# Side-chain swaps in a minibinder against a nucleotide pyrophosphohydrolase

A lone tyrosine stands at one edge of the leucine-rich, largely helical site studied here, on a nucleotide pyrophosphohydrolase from *Lujinxingia litoralis*. A 77-residue minibinder lies against this surface with two helices. All structures and outcomes come from computational prediction, and real binding may differ.

Target sequence: MNKTHASLPELQSLVHDWISQWDEGYFSPLSNLARLTEELGELARVVNHLHGDKPPKRTEALGDVGEELADMLFVMLALANSLDVDLEQNLNAVLEKYNVRDAQRFTRRDDH

Starting binder: ESDEEILELLDFAKIIIDVLIKLLKAFAEKLKKNGESDDDIFFVMFPIDQAEDTLETIEEVQREVEEELEEEKRKKQ

Each candidate is compared with the parent sequence, meaning the best design up to that point. Swapped residues always belong to the binder, and the residues they touch belong to the target.

## The central face and the Arg58 edge

The first candidate is Glu8Asp + Leu20Lys. Glu8 has no stable partner, while Leu20 rests on target Leu36 and Met76. The pair is expected to reduce affinity sharply. No reliable bound arrangement emerges, probably because lysine brings a charge into a nonpolar patch, although the swaps are not tested separately.

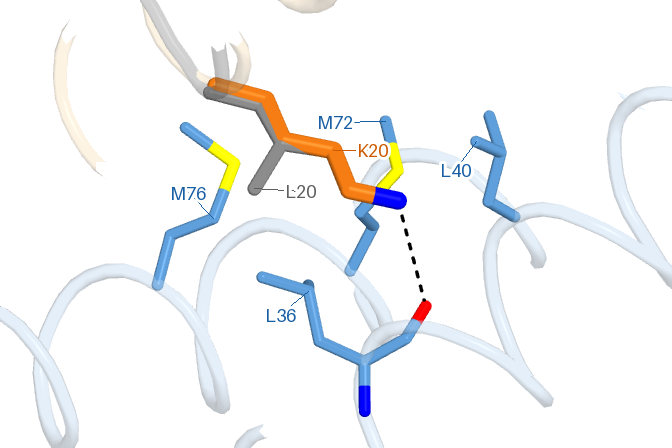
Leu20Lys near target Leu36, Leu40, Met72 and Met76, with the old side chain gray, the new one orange and target residues blue. These views use one predicted model apiece and draw its polar contacts as dashes; the description keeps to bonds found in a majority of the models.

Glu66Arg + Glu68Asp alters the second helix, where Glu66 makes no lasting contact and Glu68 forms a salt bridge with target Arg58. This candidate is superior by the score and becomes the parent sequence. Asp68 pairs with both Lys54 and Arg58, while Arg66 remains free. Binder Ser2 also gains a hydrogen bond to Thr59, and binder Val65 reaches Arg58. A carboxylate shared between two positive groups plausibly helps, though neither swap can claim the gain alone.

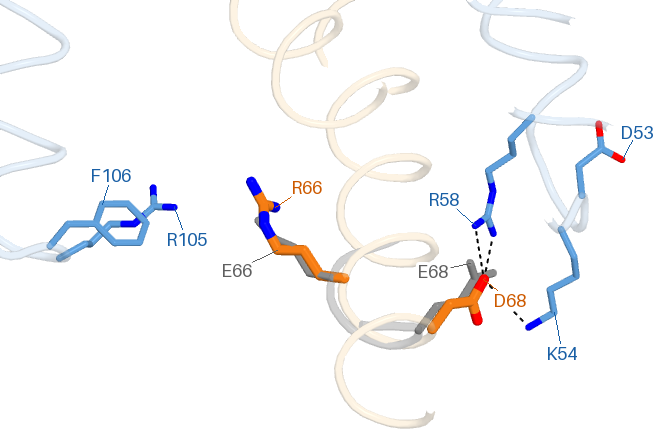
Glu68Asp and Glu66Arg, shown with target Asp53, Lys54, Arg58, Arg105 and Phe106.

Ser2Tyr + Lys14Arg replaces that serine on Thr59, along with a lysine that has a backbone hydrogen bond with target Tyr98 and lies near the like-charged Arg101. Predicted affinity is essentially unchanged. Tyr2 lies against Arg58 and Ala61, perhaps offsetting the lost bond to Thr59, and Arg14 leaves the like-charge pairing in place.

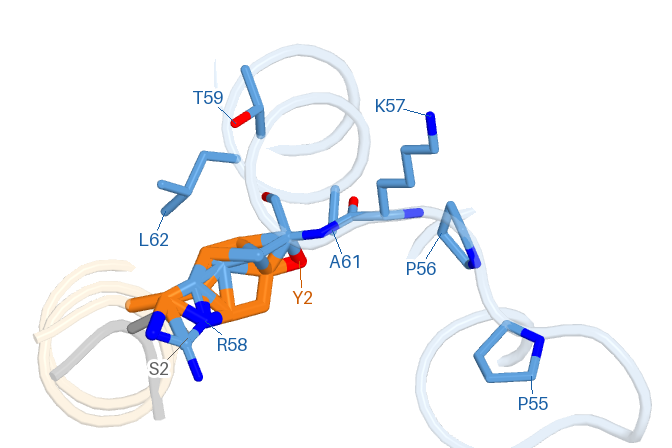
Ser2Tyr beside target Arg58, Thr59, Ala61 and Leu62.

## Around Met76 and the flanking contacts

In Val19Tyr + Glu64Tyr, the outgoing valine sits among target Met76, Leu91 and Val94, and the glutamate hydrogen-bonds to His51 and the Gly52 backbone. By the score, the result is far inferior. Tyr19 keeps Leu91 and reaches Asn90 and the Leu87 backbone, but leaves Met76 and Val94. Tyr64 touches His51 without either hydrogen bond. An oversized ring at position 19 and lost polar pairing at 64 could both contribute.

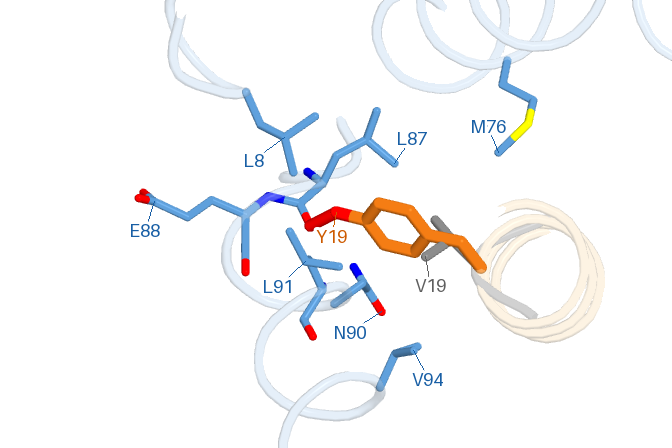
Val19Tyr among target Met76, Leu87, Asn90, Leu91 and Val94.

Lys30Arg + Ala51Arg changes a lysine that lies on target Leu83 and hydrogen-bonds to its backbone, and an alanine that grazes Leu40. A large reduction in affinity is expected. Arg30 preserves the lysine's contacts, whereas Arg51 finds no partner and neighboring binder Gln50 loses Thr37 and Leu40. This suggests that a long, charged side chain fits poorly at position 51.

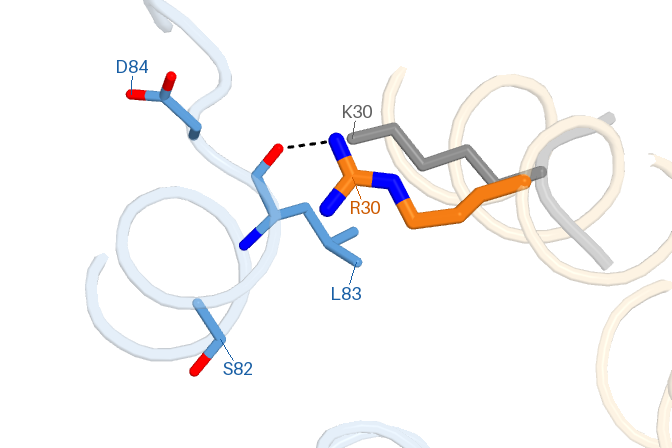
Lys30Arg next to target Ser82, Leu83 and Asp84.

The next candidate, Ile16Trp + Phe46Leu, exchanges residues that touch target Met76 and Thr37, respectively. It scores level with the parent sequence, which is retained. Trp16 spreads across Leu8, Leu73, Met76 and Leu91, while Leu46 loses contact. There appears to be room for a large ring at position 16, although the pair brings no net benefit.

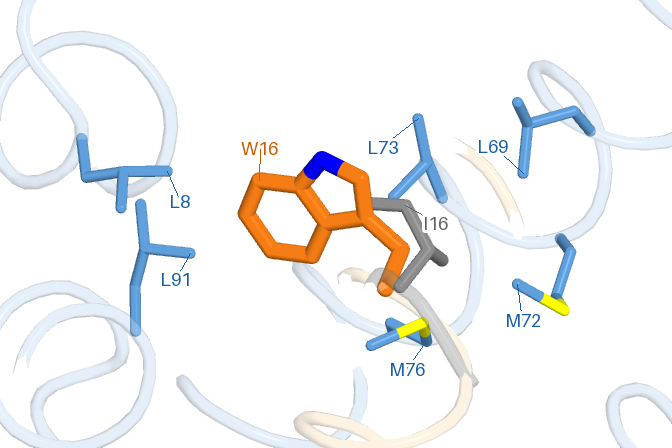
Ile16Trp with target Leu8, Leu73, Met76 and Leu91.

## The Leu33 patch and its surroundings

Leu10Lys + Phe43His removes a leucine that brushes target Val47 and a phenylalanine that covers Leu30, Leu33 and Ala34. These swaps are expected to reduce affinity severely. The model cannot place the binder with confidence. Both put polar groups against nonpolar surface, so either may be responsible.

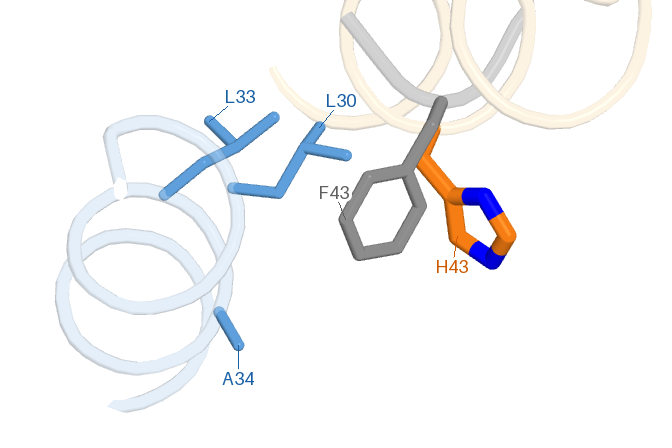
Phe43His at target Leu30, Leu33 and Ala34.

Lys22Arg + Ala51Val starts from a lysine lying along target Asn90, Ala93 and Val94, and the alanine near Leu40. The score hardly moves, and neither swap is kept. Arg22 trades its nonpolar partners for a hydrogen bond to Asn90, and Val51 settles onto Leu40. Position 51 seems to accept a small hydrophobic group more readily than arginine.

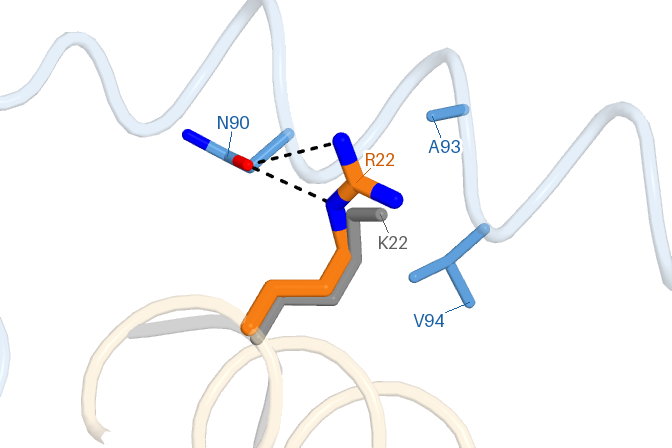
Lys22Arg alongside target Asn90, Ala93 and Val94.

Phe43Trp + Gln50Arg revisits the phenylalanine on target Leu30, Leu33 and Ala34, and replaces a glutamine that touches Leu40 and hydrogen-bonds to the Thr37 backbone. No appreciable change in affinity is expected. Trp43 only skims Leu33, and Arg50 only skims Leu40. The contacts do not explain why these losses cost so little.

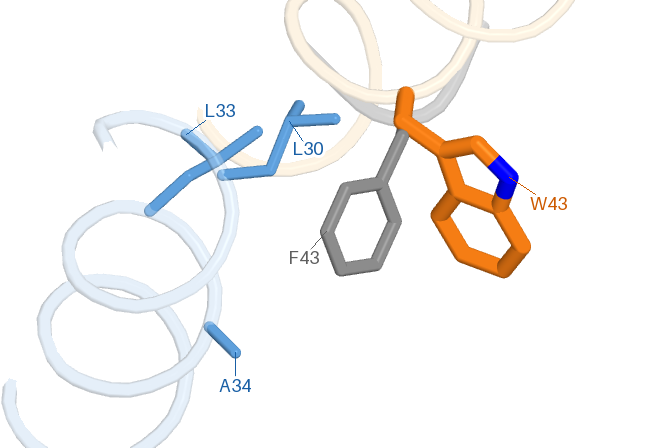
Phe43Trp near target Leu30, Leu33 and Ala34.

With Ile15Phe + Phe27Val, the original isoleucine touches target Tyr98, and the phenylalanine spans Pro29, Leu30, Leu33, Leu79 and Leu83. The candidate is inferior by the score. Phe15 adds Leu91, Val94 and Leu95, but Val27 holds only Leu79 and Leu83. Valine is probably too short to bridge both sides of this pocket.

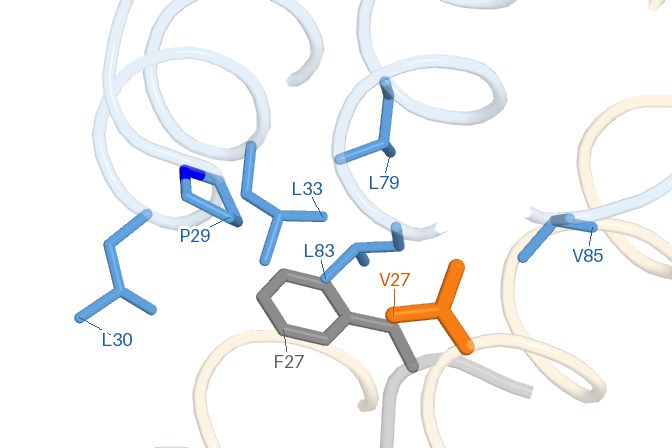
Phe27Val among target Pro29, Leu30, Leu33, Leu79 and Leu83.

## Between His51 and Tyr98

Asp3Asn + Val61Glu affects an aspartate that touches target Pro55 and pairs with Arg58, and a valine set against Val47, Leu50 and His51. The combination is expected to reduce affinity. Asn3 loses the salt bridge, while Glu61 keeps the valine's partners and adds hydrogen bonds to His51. Those bonds may not repay the missing ion pair or the cost of placing a charge beside nonpolar residues.

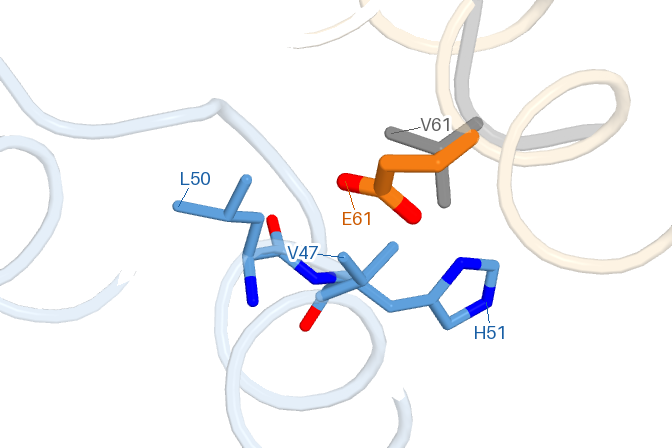
Val61Glu against target Val47, Leu50 and His51.

In Ile17Phe + Phe43Asn, the isoleucine initially contacts target Leu43, and the phenylalanine sits on Leu30, Leu33 and Ala34. This candidate proves inferior by the score. Phe17 extends to Leu40 and Met72, while Asn43 scarcely reaches Leu33. Tryptophan loses similar contacts at position 43 without penalty, so asparagine's polarity or crowding by Phe17 is a likelier cause than lost contact alone.

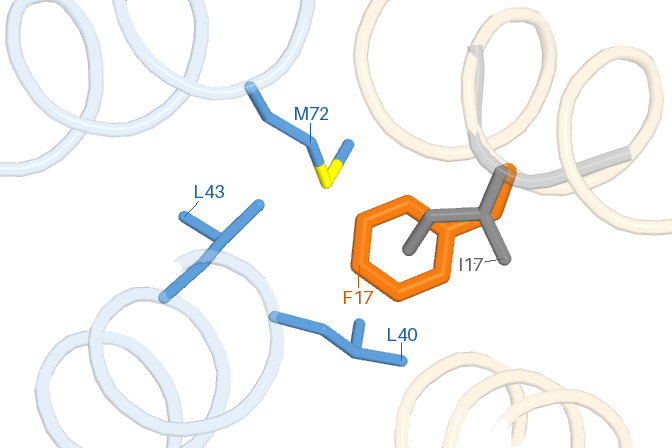
Ile17Phe with target Leu40, Leu43 and Met72.

Asp18Glu + Thr57Ser makes two conservative swaps. Asp18 touches target Val94, pairs with Lys97 and hydrogen-bonds to Tyr98, and Thr57 rests on Asn48. Expected affinity stays about the same. Glu18 retains Val94 and the salt bridge but lets go of Tyr98, while Ser57 gains a hydrogen bond to Asn48. The polar loss and gain may cancel.

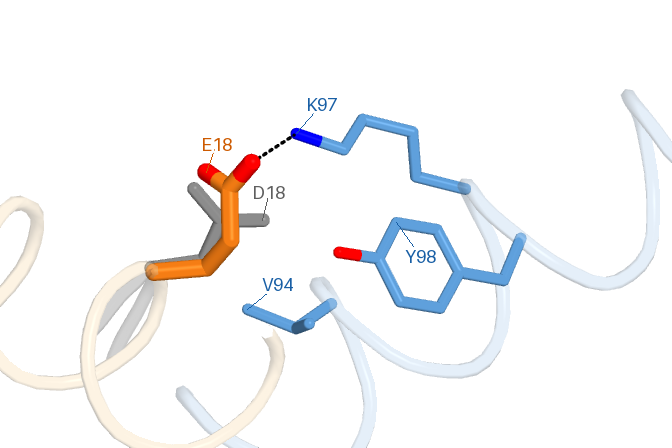
Asp18Glu beside target Val94, Lys97 and Tyr98.

Lys14Met + Lys22Phe removes two positive charges, one near target Tyr98 and Arg101, the other along Asn90, Ala93 and Val94. By the score, it is comparable to the parent sequence. Met14 keeps the backbone bond with Tyr98 and avoids the like-charge pairing, while Phe22 touches only Asn90. Neither position appears to need its lysine.

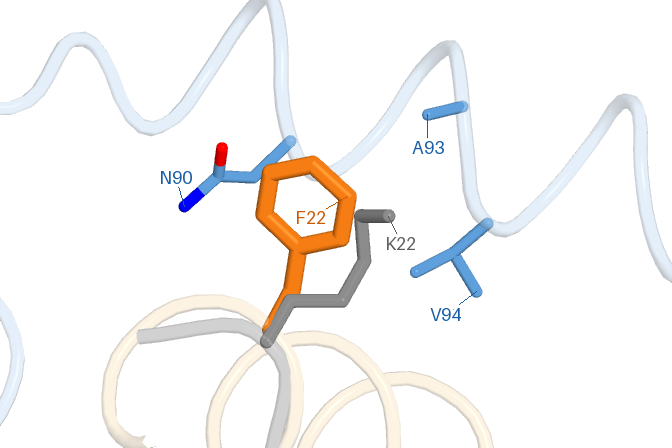
Lys22Phe near target Asn90, Ala93 and Val94.

Ser2His + Glu64Arg replaces the serine bonded to target Thr59 and the glutamate bonded to His51 and Gly52. A reduction in affinity is expected. His2 moves onto Arg58, and Arg64 touches His51 without hydrogen bonding. Since a similar shift by Tyr2 is tolerated, suspicion falls on Arg64, which reverses a charge near the target's basic edge.

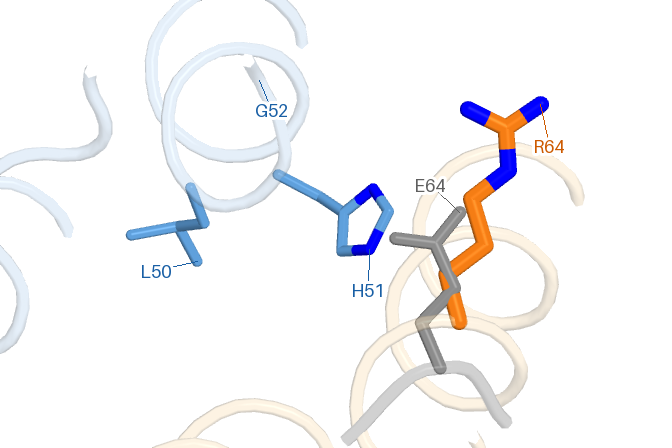
Glu64Arg at target Leu50, His51 and Gly52.

## The Leu62 patch and the Leu79 pocket

Leu9Asn + Phe27Met changes a leucine lying across target Leu62, Val65 and Leu69, and the phenylalanine spanning Pro29, Leu30, Leu33, Leu79 and Leu83. The score marks this candidate as inferior. Met27 preserves all of the ring's partners, but Asn9 retains only Leu62. The short amide is the more likely liability.

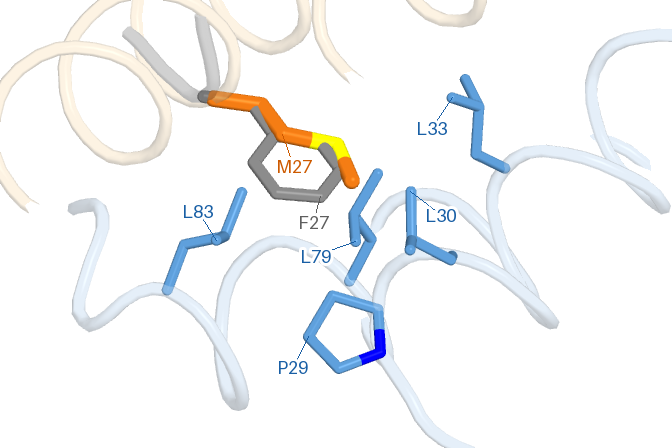
Phe27Met among target Pro29, Leu30, Leu33, Leu79 and Leu83.

Leu9Gln + Pro47Thr swaps the same leucine on target Leu62, Val65 and Leu69, together with a second-helix proline that touches Leu33. The pair is expected to enhance affinity and is carried forward as the parent sequence. Gln9, longer than asparagine, holds both Leu62 and Val65. Thr47 contacts Leu33 and Thr37, while binder Asp40 gains Leu30 and binder Phe43 gains Thr37. Replacing proline restores a backbone NH and may let the helix sit better, though the two effects are not separated.

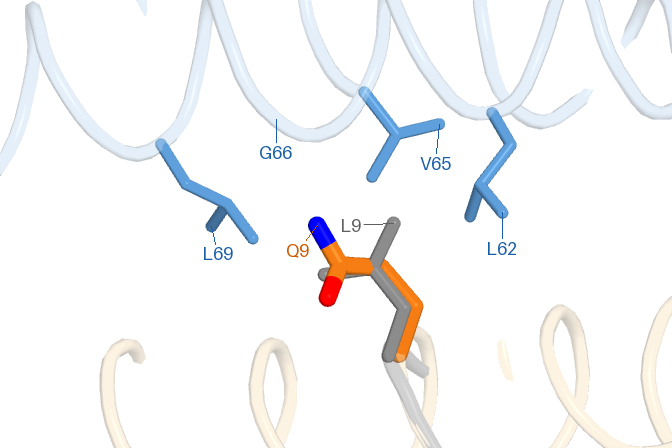
Leu9Gln with target Leu62, Val65, Gly66 and Leu69.

Phe27Met + Glu60Gln exchanges the ring in the target's Leu79 pocket and a glutamate in glancing contact with His51. The candidate is equivalent by the score and is not adopted. Met27 again reproduces the ring's contacts, and Gln60 remains marginal. This suggests that position 27 needs nonpolar reach more than aromaticity, and further implicates Asn9 in the earlier pairing.

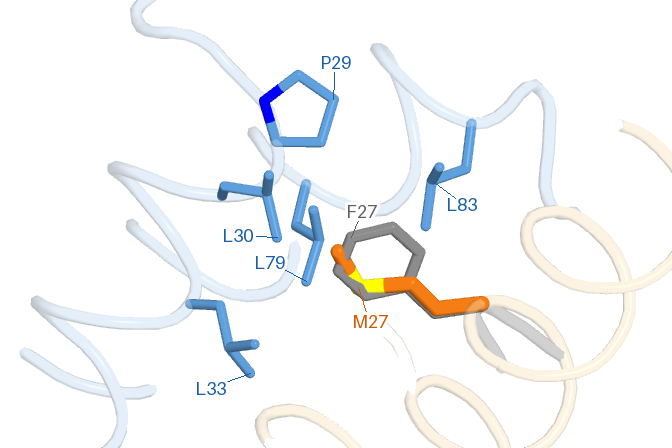
Phe27Met with target Pro29, Leu30, Leu33, Leu79 and Leu83.

## The interface as a whole

The best design carries Leu9Gln + Pro47Thr + Glu66Arg + Glu68Asp. It is superior to the starting binder by the score, and its interface is modelled with confidence.

Final binder: ESDEEILEQLDFAKIIIDVLIKLLKAFAEKLKKNGESDDDIFFVMFTIDQAEDTLETIEEVQREVREDLEEEKRKKQ

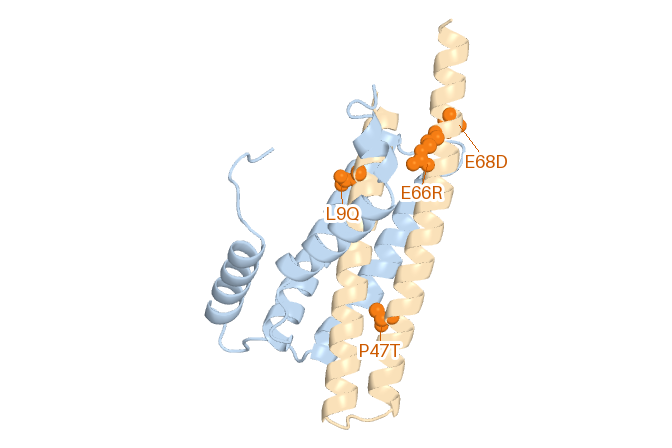
The final complex, with the target pale blue, the binder pale orange and side chains that differ from the start as orange spheres.

Because every candidate combines two swaps, preferences at single positions remain inferences. The predictions favor a nonpolar core, with binder Ile16, Val19, Leu20 and Leu23 gathered around target Met76. Binder position 27 suits a long hydrophobic side chain, phenylalanine or methionine, that reaches from target Leu33 to Leu83. On the binder's second helix, they favor a large hydrophobic ring at 43, a small nonpolar residue at 51 and valine at 61. Threonine at 47, in place of proline, is favored together with glutamine at 9.

At the basic edge, the predictions favor acidic binder residues: Asp3 and Asp68 toward target Arg58, and Glu64 toward His51. Binder positions 14 and 22 appear permissive. Swaps to avoid include charges at binder positions 10, 20, 51 and 61, smaller polar groups at 43, tyrosine at 19, valine at 27, asparagine at 9, and loss of the carboxylates at 3 and 64.